# Edits to a minibinder against a Helicobacter pylori Knr4/Smi1-like protein

The target was the Knr4/Smi1-like domain-containing protein from Helicobacter pylori.

Target sequence: METIPTNSELNWEFVEPLNEKALSGLEDQLKMGLSDAFKDFIKRSNYGFSQWRSFMVGNKSYTFKHVLNFNLEGKGLFIDFMKSLKEWLKPEEIIFANDGYGGYYLLNTASGVALFLDTDDGSKHALLHLKMFLKKLESRG

Starting binder sequence: MREVRREWKEKLKIAADAIYDRLFKKRNELNAEEIRERFYKGIAPTLNKIKEVFKNHPRNLFFFEDMVESALRELLYEVDIAKR

Predicted complex (target, then binder):
Amino acid sequence: METIPTNSELNWEFVEPLNEKALSGLEDQLKMGLSDAFKDFIKRSNYGFSQWRSFMVGNKSYTFKHVLNFNLEGKGLFIDFMKSLKEWLKPEEIIFANDGYGGYYLLNTASGVALFLDTDDGSKHALLHLKMFLKKLESRG
Amino acid sequence: MREVRREWKEKLKIAADAIYDRLFKKRNELNAEEIRERFYKGIAPTLNKIKEVFKNHPRNLFFFEDMVESALRELLYEVDIAKR
């Protein structure tokens, strides 16, 4: 097991603290298992803004704006995005973040791969396995 | 409908960017609640047109409302950073 210090290069800003009840019930709400890496990520970043807004995967640039809200009440609830964008989602996919302009970040919970969904045409672009994606997002590169 | 959505997405972004710039310049005169109130007041004409255009397409309205809130959250965040 790779143990990473809590010293992340990326500071999550404007975080809405994740309620313990919301976190503990998340897998039941989704009817699926989630990795510890993902659960730890939303605990530290819930509804927060990324300090590093642009990053590269291959030769393509992506914008990351904020994580969705995984609480049970409030604004920006990830479950509302799941409902609104249902037609573009596979059963194993969850939406966890956006770029603020119609792009959404998905996790394929079966493969562990993060993807980018462009709602202008419904296209999906595989990015990186979650741990590598989060490392790229959360470090000053 | 895809093209209409793209056109209004761009119109909303232009309007939101203009309001963002104006309110950011006044950041030292306004608190967070005043910024929020003025942002929604400024975007309302554009958002109301979107609500009329997409009145029979409520899932698209959700998207546009999300764009507005996301833009406002970014403004509040950048104002907070600038005041630190």
């Amino acid at each position: 097991m790779e143990t990473i210090p809590t010293n992340s290069e990326l500071n999550w800003e404007f975080v809405e603290p994740l309620n313990e009840k919301a976190l503990s019930g998340l897998e039941d709400q989704l009817k699926m298992g989630l990795s510890d890496a993902f659960k730890d990520f939303i605990k530290r970043s819930n509804y927060g803004f990324s300090q590093w807004r642009s990053f590269m995967v291959g030769n393509k640039s992506y914008t990351f704006k904020h994580v969705l809200n995984f609480n049970l009440e409030g604004k920006g609830l990830f479950i509302d995005f799941m409902k609104s964008l249902k037609e573009w989602l596979k059963p194993e996919e969850i939406i966890f973040a956006n770029d603020g302009y119609g792009g959404y970040y998905l996790l394929n919970t079966a493969s562990g791969v993060a993807l980018f969904l462009d709602t202008d045409d419904g296209s999906k672009h595989a990015l990186l396995h979650l741990k590598m994606f989060l490392k790229k997002l959360e470090s000053r590169g | 409908m895809r093209e209409v959505r793209r056109e209004w997405k761009e119109k909303l972004k232009i309007a939101a960017d203009a309001i963002y710039d104006r309110l950011f310049k006044k950041r030292n005169e306004l608190n967070a609640e005043e910024i929020r109130e003025r942002f929604y007041k400024g975007i309302a004409p554009t958002l109301n047109k979107i609500k009329e255009v997409f009145k029979n397409h409520p899932r698209n309205l959700f998207f546009f409302e999300d764009m507005v809130e996301s833009a406002l959250r970014e403004l509040l965040y950048e104002v907070d950073i600038a005041k630190r």

All structures and outcomes were computed rather than measured, with each effect judged by comparing predicted interfaces.

## Basic side chains of helices 1 and 3

With Arg2Pro and Lys13Arg in the starting binder, the first parent, predicted affinity stayed about the same. Proline gave up the hydrogen bond from Arg2 to the backbone of target Asp120 and its packing against Asp121, suggesting that both were dispensable. Arg13 lay against target Tyr101 as the lysine had. Neither edit was kept.

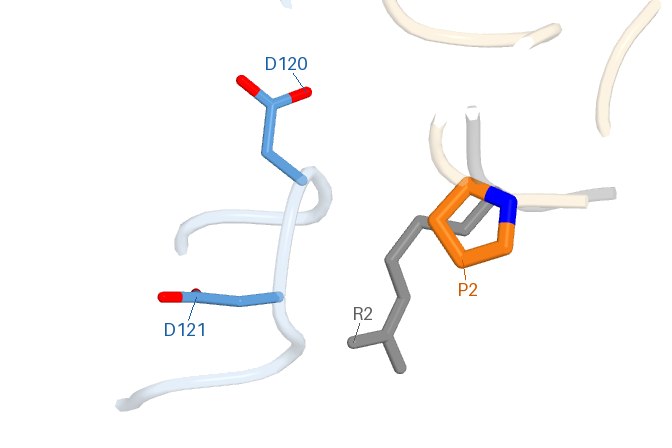
Arg2Pro beside target Asp120 and Asp121, with the old side chain gray, the new one orange and target residues blue. These views use one predicted model apiece and draw its polar contacts as dashes; the text counts only contacts that most of the models share.

In the presence of Arg73Thr, modelled binding appeared diminished. In the parent, this helix 3 arginine hydrogen-bonded to the backbone of target Phe14 and Tyr47 and rested against Tyr47 and Phe49. The variant could not be placed reliably, but threonine was probably too short to replace those contacts.

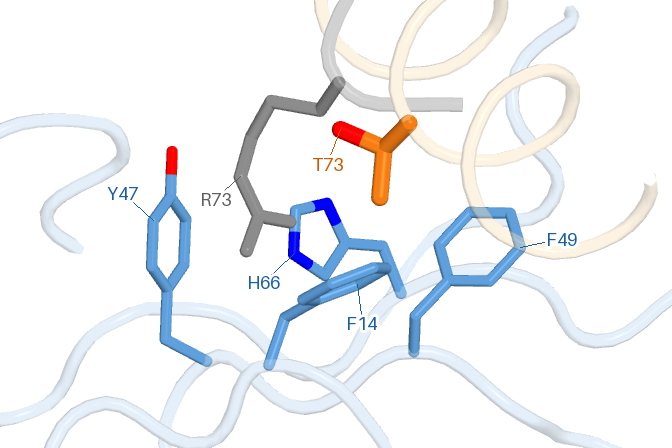
Arg73Thr with target Phe14, Tyr47, Phe49 and His66.

The Arg2Lys and Arg6Lys variant preserved predicted binding and was not carried forward. Lys2 only grazed target Asp120 and Asp121, position 6 lost its marginal contact with Asp120, and binder Arg84 lost its salt bridge to target Glu13. None of these interactions seemed essential.

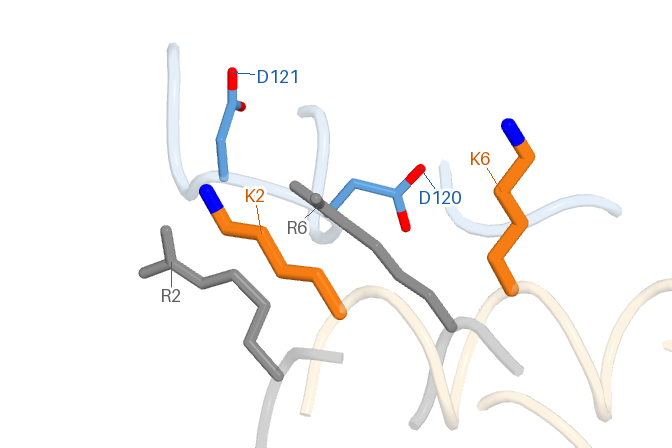
Arg2Lys and Arg6Lys near target Asp120 and Asp121.

## Helix 3 around target Phe81

Per the model, Asp66Asn probably did not alter affinity, and the parent was retained. Asparagine still packed against target Phe81 but lost the hydrogen bond to Tyr104, while binder Arg5 lost its bond to the backbone of target Thr119. A negative charge at position 66 thus appeared optional.

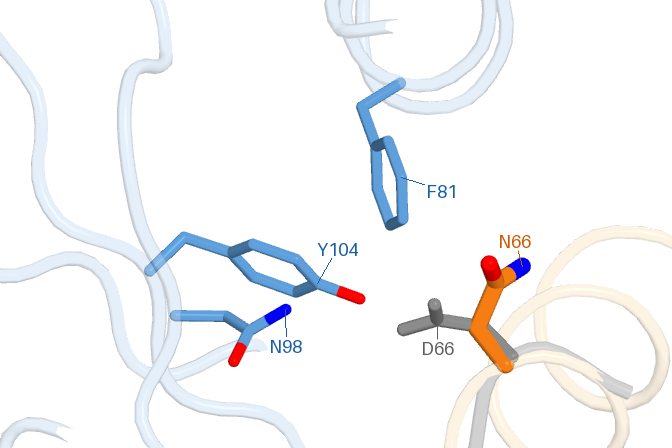
Asp66Asn with target Phe81, Asn98 and Tyr104.

Phe62Val was predicted to make the design bind no differently and was not kept. The ring had covered target Asp80, Phe81 and Ser84, whereas valine reached only Phe81. Binder Leu76 and Arg84 also lost their contacts with target Phe14 and Glu13. A small hydrophobic side chain apparently sufficed at position 62.

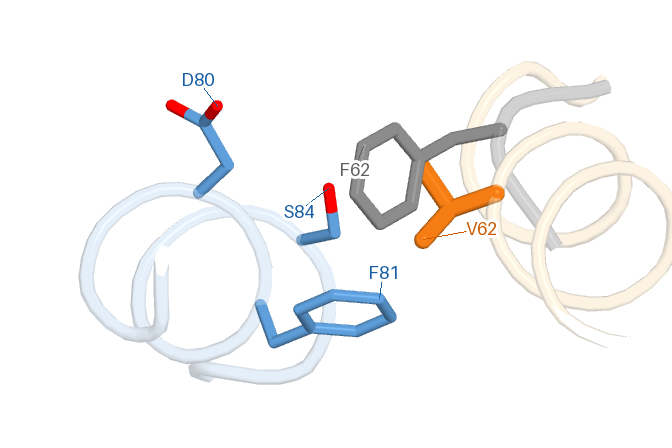
Phe62Val beside target Asp80, Phe81 and Ser84.

Predicted affinity for the Lys9Val and Asp66Thr variant went down sharply. Lys9 had packed against target Tyr101, hydrogen-bonded to its backbone and formed a salt bridge with Asp120, while Asp66 had contacted target Phe81 and Tyr104. No dependable pose emerged. Valine could supply neither polar interaction of the lysine, and both new residues were beta-branched, a shape that helices disfavor, so either edit may have contributed.

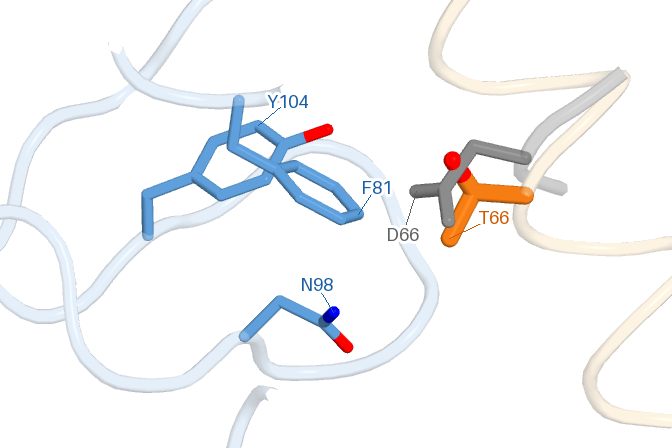
Asp66Thr with target Phe81, Asn98 and Tyr104.

With Phe62Tyr and Ser70Asp, affinity was expected to decrease greatly. Ser70 had sat loosely among target Phe49, Lys65, His66, Asn98 and Gly100, and the variant's position on the target was uncertain. Burying a carboxylate there may have been costly, although the hydroxyl added to the ring facing target Phe81 could also have interfered.

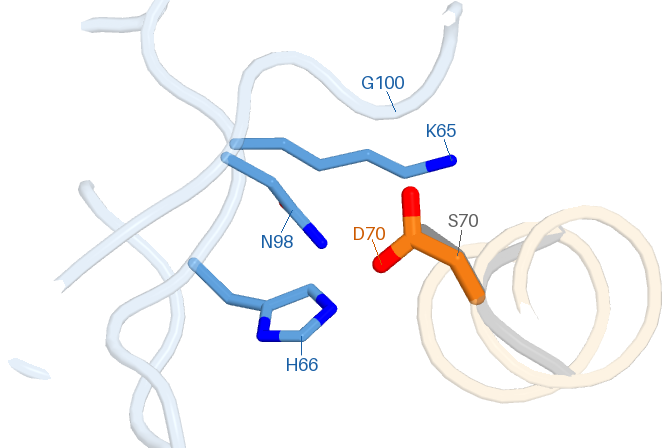
Ser70Asp, laid onto the parent's pose, with target Lys65, His66, Asn98 and Gly100.

## Helix 3 around target Phe49

In the presence of Tyr77Leu and Glu78Asp, modelled binding appeared enhanced, and this variant became the parent. Leu77 kept the tyrosine's contacts with target Glu13 and Phe49 and exchanged Arg53 for Phe14. Asp78 retained the salt bridge to target Arg53. Leucine plausibly suited the two aromatic rings, but the edits were not tested separately.

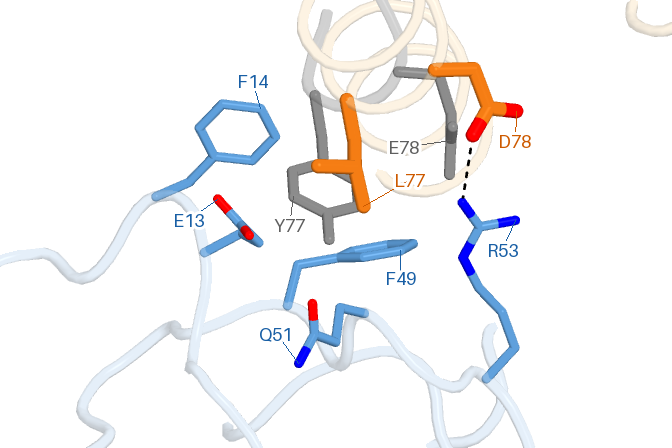
Tyr77Leu and Glu78Asp with target Glu13, Phe14, Phe49 and Arg53.

The Ser70Thr and Leu77Phe variant showed enhanced predicted binding and became the parent in turn. Where serine had made only glancing contacts, Thr70 packed against target Lys65, His66 and Gly100 and hydrogen-bonded to His66 and Asn98. Its extra methyl group may have filled space while orienting the hydroxyl. Phe77 added contacts with target Gln51 and Arg53. Among other shifts, binder Arg6 gained a salt bridge to target Asp120 and binder Arg73 a hydrogen bond to target His66. This variant alone could not apportion the gain.

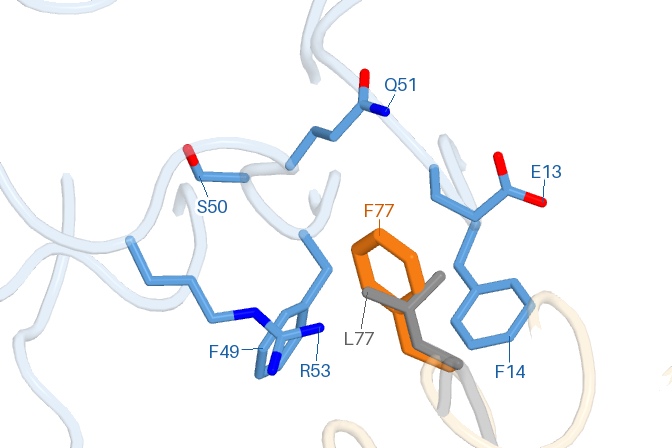
Leu77Phe with target Glu13, Phe14, Phe49, Gln51 and Arg53.

## Around target Asp120 and Tyr101

Per the model, Arg2Lys with Met67Val probably lowered affinity. Lys2 lost the arginine's hydrogen bond to target Asp120 and salt bridge to Asp121, and Val67 scarcely reached target Tyr101, against which methionine had packed. Binder Arg5 and Arg6 also lost their bonds to target Asp120. Since an earlier parent had tolerated Arg2Lys, the shorter, branched valine was the likelier cause.

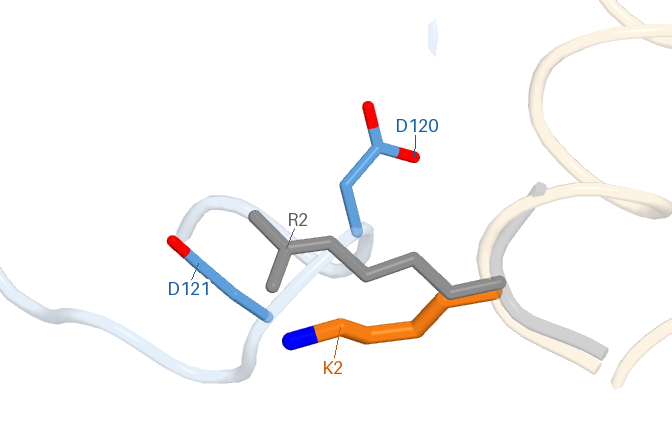
Arg2Lys near target Asp120 and Asp121.

Arg5Phe was predicted to make the design bind better and was carried forward. Arginine had hydrogen-bonded to the backbone of target Thr119 and Asp120, whereas phenylalanine lay against Asp120. The contacts did not readily explain the gain, though a ring may have been cheaper to bury than a flexible, charged side chain.

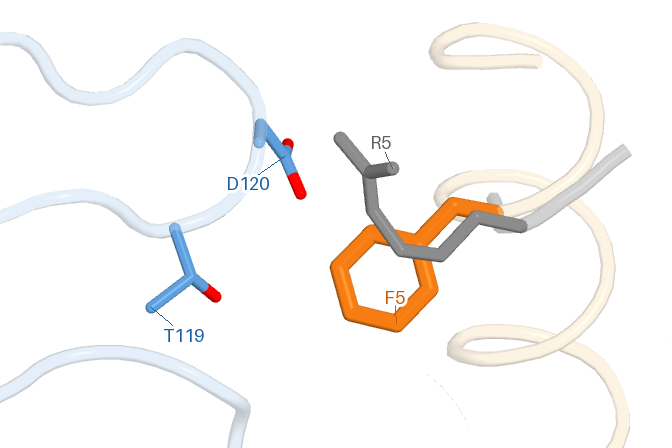
Arg5Phe beside target Thr119 and Asp120.

## The aromatic surfaces at target Phe14 and Tyr101

Predicted affinity for the Arg6Phe and Phe77Gln variant fell steeply. Phe6 lost the arginine's salt bridge to target Asp120 and only brushed the surface. Gln77 gave up target Gln51 and Arg53 and set a polar amide against Phe14 and Phe49. Either change could have been responsible, and a hydrogen bond gained between binder Glu10 and target Tyr101 did not compensate.

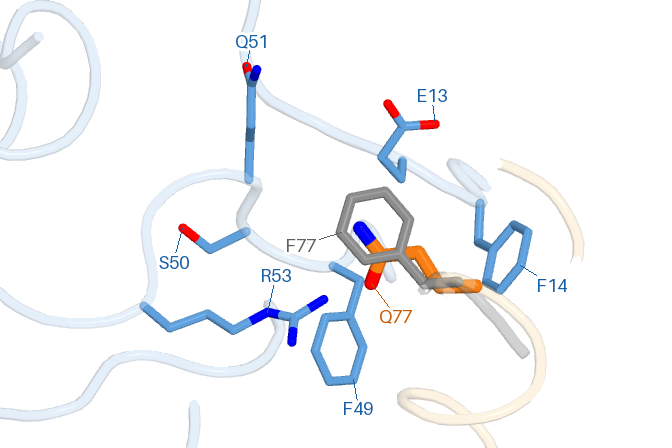
Phe77Gln with target Glu13, Phe14, Phe49, Gln51 and Arg53.

With Phe77Leu alone, affinity was expected to increase, and the variant became the parent. Leucine also relinquished target Gln51 and Arg53, but kept a nonpolar side chain against Glu13, Phe14 and Phe49. Binder Glu10 regained its hydrogen bond to target Tyr101, and binder Arg59 settled against target Ser84. This preference for leucine suggested that Ser70Thr had driven the earlier gain made alongside Leu77Phe.

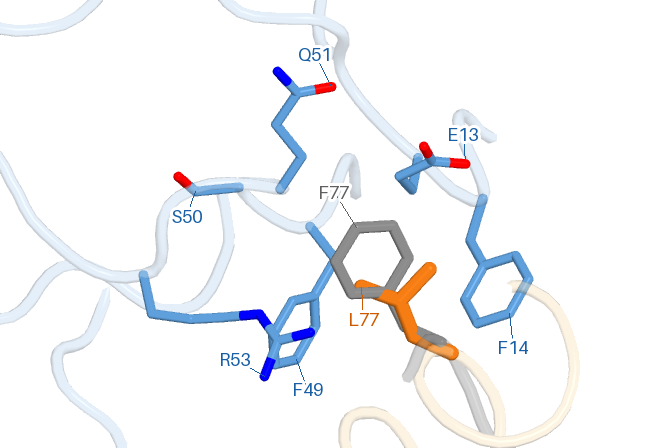
Phe77Leu with target Glu13, Phe14, Phe49, Gln51 and Arg53.

In the presence of Glu10Ile, modelled binding appeared unaffected, and the edit was not kept. Isoleucine could not hydrogen-bond to target Tyr101 and hardly met it, and binder Arg73 lost its bond to target His66. Both bonds seemed to contribute little.

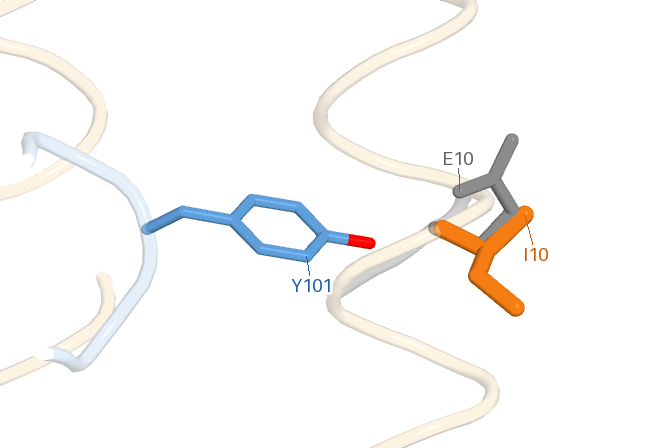
Glu10Ile beside target Tyr101.

## The basic patch at target Arg53 and Lys65

The Met67Phe and Glu74Gln variant showed greatly diminished predicted binding. Glu74 had formed salt bridges with target Arg53 and Lys65, while neutral glutamine managed only a hydrogen bond to Lys65 and contact with Phe49. Phe67 did not reproduce methionine's packing against target Tyr101, and binder Phe63 shifted from target Leu85, Trp88 and Tyr104 toward Tyr101 and Gly102. Both lost charge pairing and disturbed packing were plausible causes.

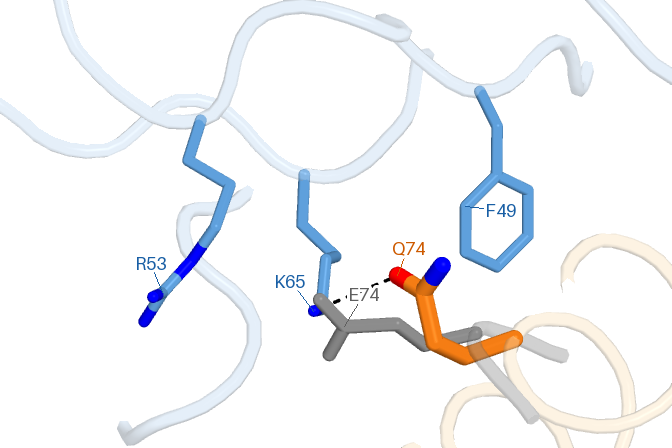
Glu74Gln with target Phe49, Arg53 and Lys65.

Per the model, Arg59Lys with Glu74Asp probably lowered affinity. Lys59 kept the salt bridge to target Glu87 but lost arginine's packing against Ser84 and Trp88. Asp74 still paired with target Arg53 and Lys65, though a backbone hydrogen bond replaced the packing against Arg53. Because both charges were conserved, length or shape seemed to matter at one or both positions.

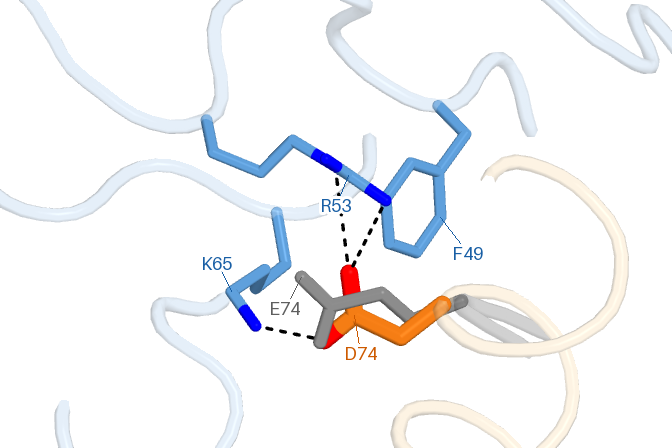
Glu74Asp with target Phe49, Arg53 and Lys65.

## The target backbone at Tyr101 and Tyr47

Lys9Arg with Ile81Glu was predicted to make the design bind far worse. Arg9 retained the salt bridge to target Asp120 and contact with Tyr101 but lost the hydrogen bond to that tyrosine's backbone. Ile81 had only skimmed target Arg53, and Glu81 brought a negative charge close to target Glu13. The missing bond, the repulsion or both may have been responsible.

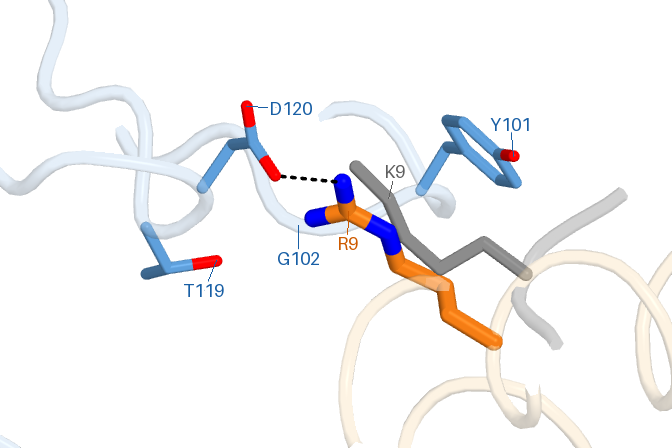
Lys9Arg with target Tyr101, Gly102, Thr119 and Asp120.

Predicted affinity for the Arg73Val variant dropped sharply. Valine still touched target Phe49 but lost the packing against Tyr47 and the hydrogen bonds to its backbone and to His66. Binder Phe5 also came away from target Asp120. As with threonine, a short, branched residue apparently lacked the reach and hydrogen bonding of arginine.

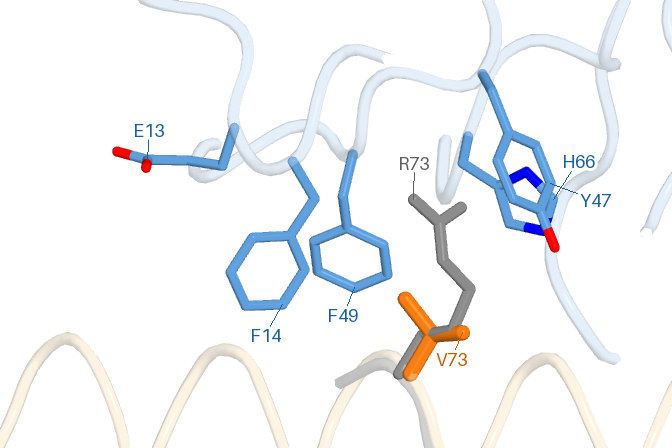
Arg73Val with target Phe14, Tyr47, Phe49 and His66.

With Arg2Tyr and Lys9Phe, affinity was expected to decrease greatly. Arg2 had rested against target Asp120 and Asp121, but the variant's pose was too uncertain to assign new contacts. Position 2 had tolerated other edits, so suspicion fell on Phe9, which could not reproduce lysine's polar bonds to target Tyr101 and Asp120.

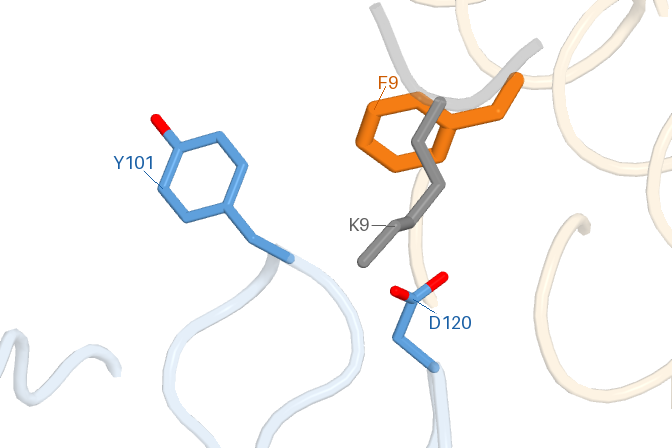
Lys9Phe beside target Tyr101 and Asp120.

## The whole interface

The best design was the Phe77Leu variant, which differed from the start by Arg5Phe, Ser70Thr, Tyr77Leu and Glu78Asp. Its predicted binding was far better than that of the start, and its interface was modelled with confidence.

Final binder sequence: MREVFREWKEKLKIAADAIYDRLFKKRNELNAEEIRERFYKGIAPTLNKIKEVFKNHPRNLFFFEDMVETALRELLLDVDIAKR

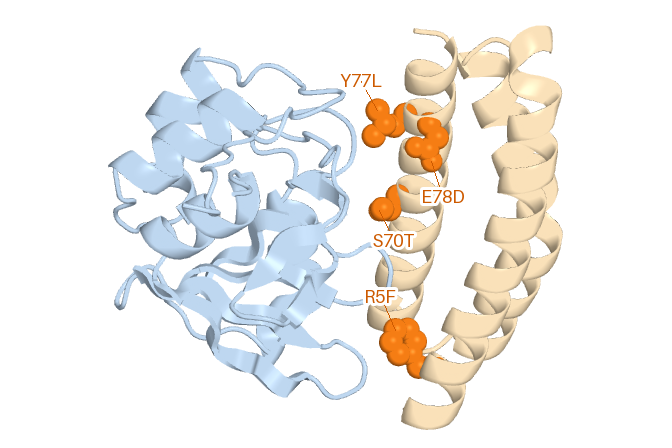
The final complex, with the target pale blue, the binder pale orange and side chains that differ from the start as orange spheres.

The predictions favored a binder whose helix 3 presented Arg73 to the backbone of target Tyr47 and a compact hydrophobic Leu77 to target Phe14 and Phe49, with Phe5 on helix 1 lying against target Thr119 and Asp120. Paired edits also pointed, less directly, to a small hydroxyl-bearing Thr70 at target His66 and Asn98, an acidic Glu74 between target Arg53 and Lys65, and Lys9 linking target Tyr101 and Asp120. Similarly indirect evidence supported a flexible Met67 against target Tyr101 and Arg59 against target Trp88.

Binder positions 2, 10, 13, 62 and 66 each accepted at least one substitution. The predictions disfavored short, branched residues at position 73 and every variant that replaced Lys9, Met67 or Glu74. Variants with aspartate at 70, glutamine at 77 or an added acid near target Glu13 also fared poorly, although each carried a second edit.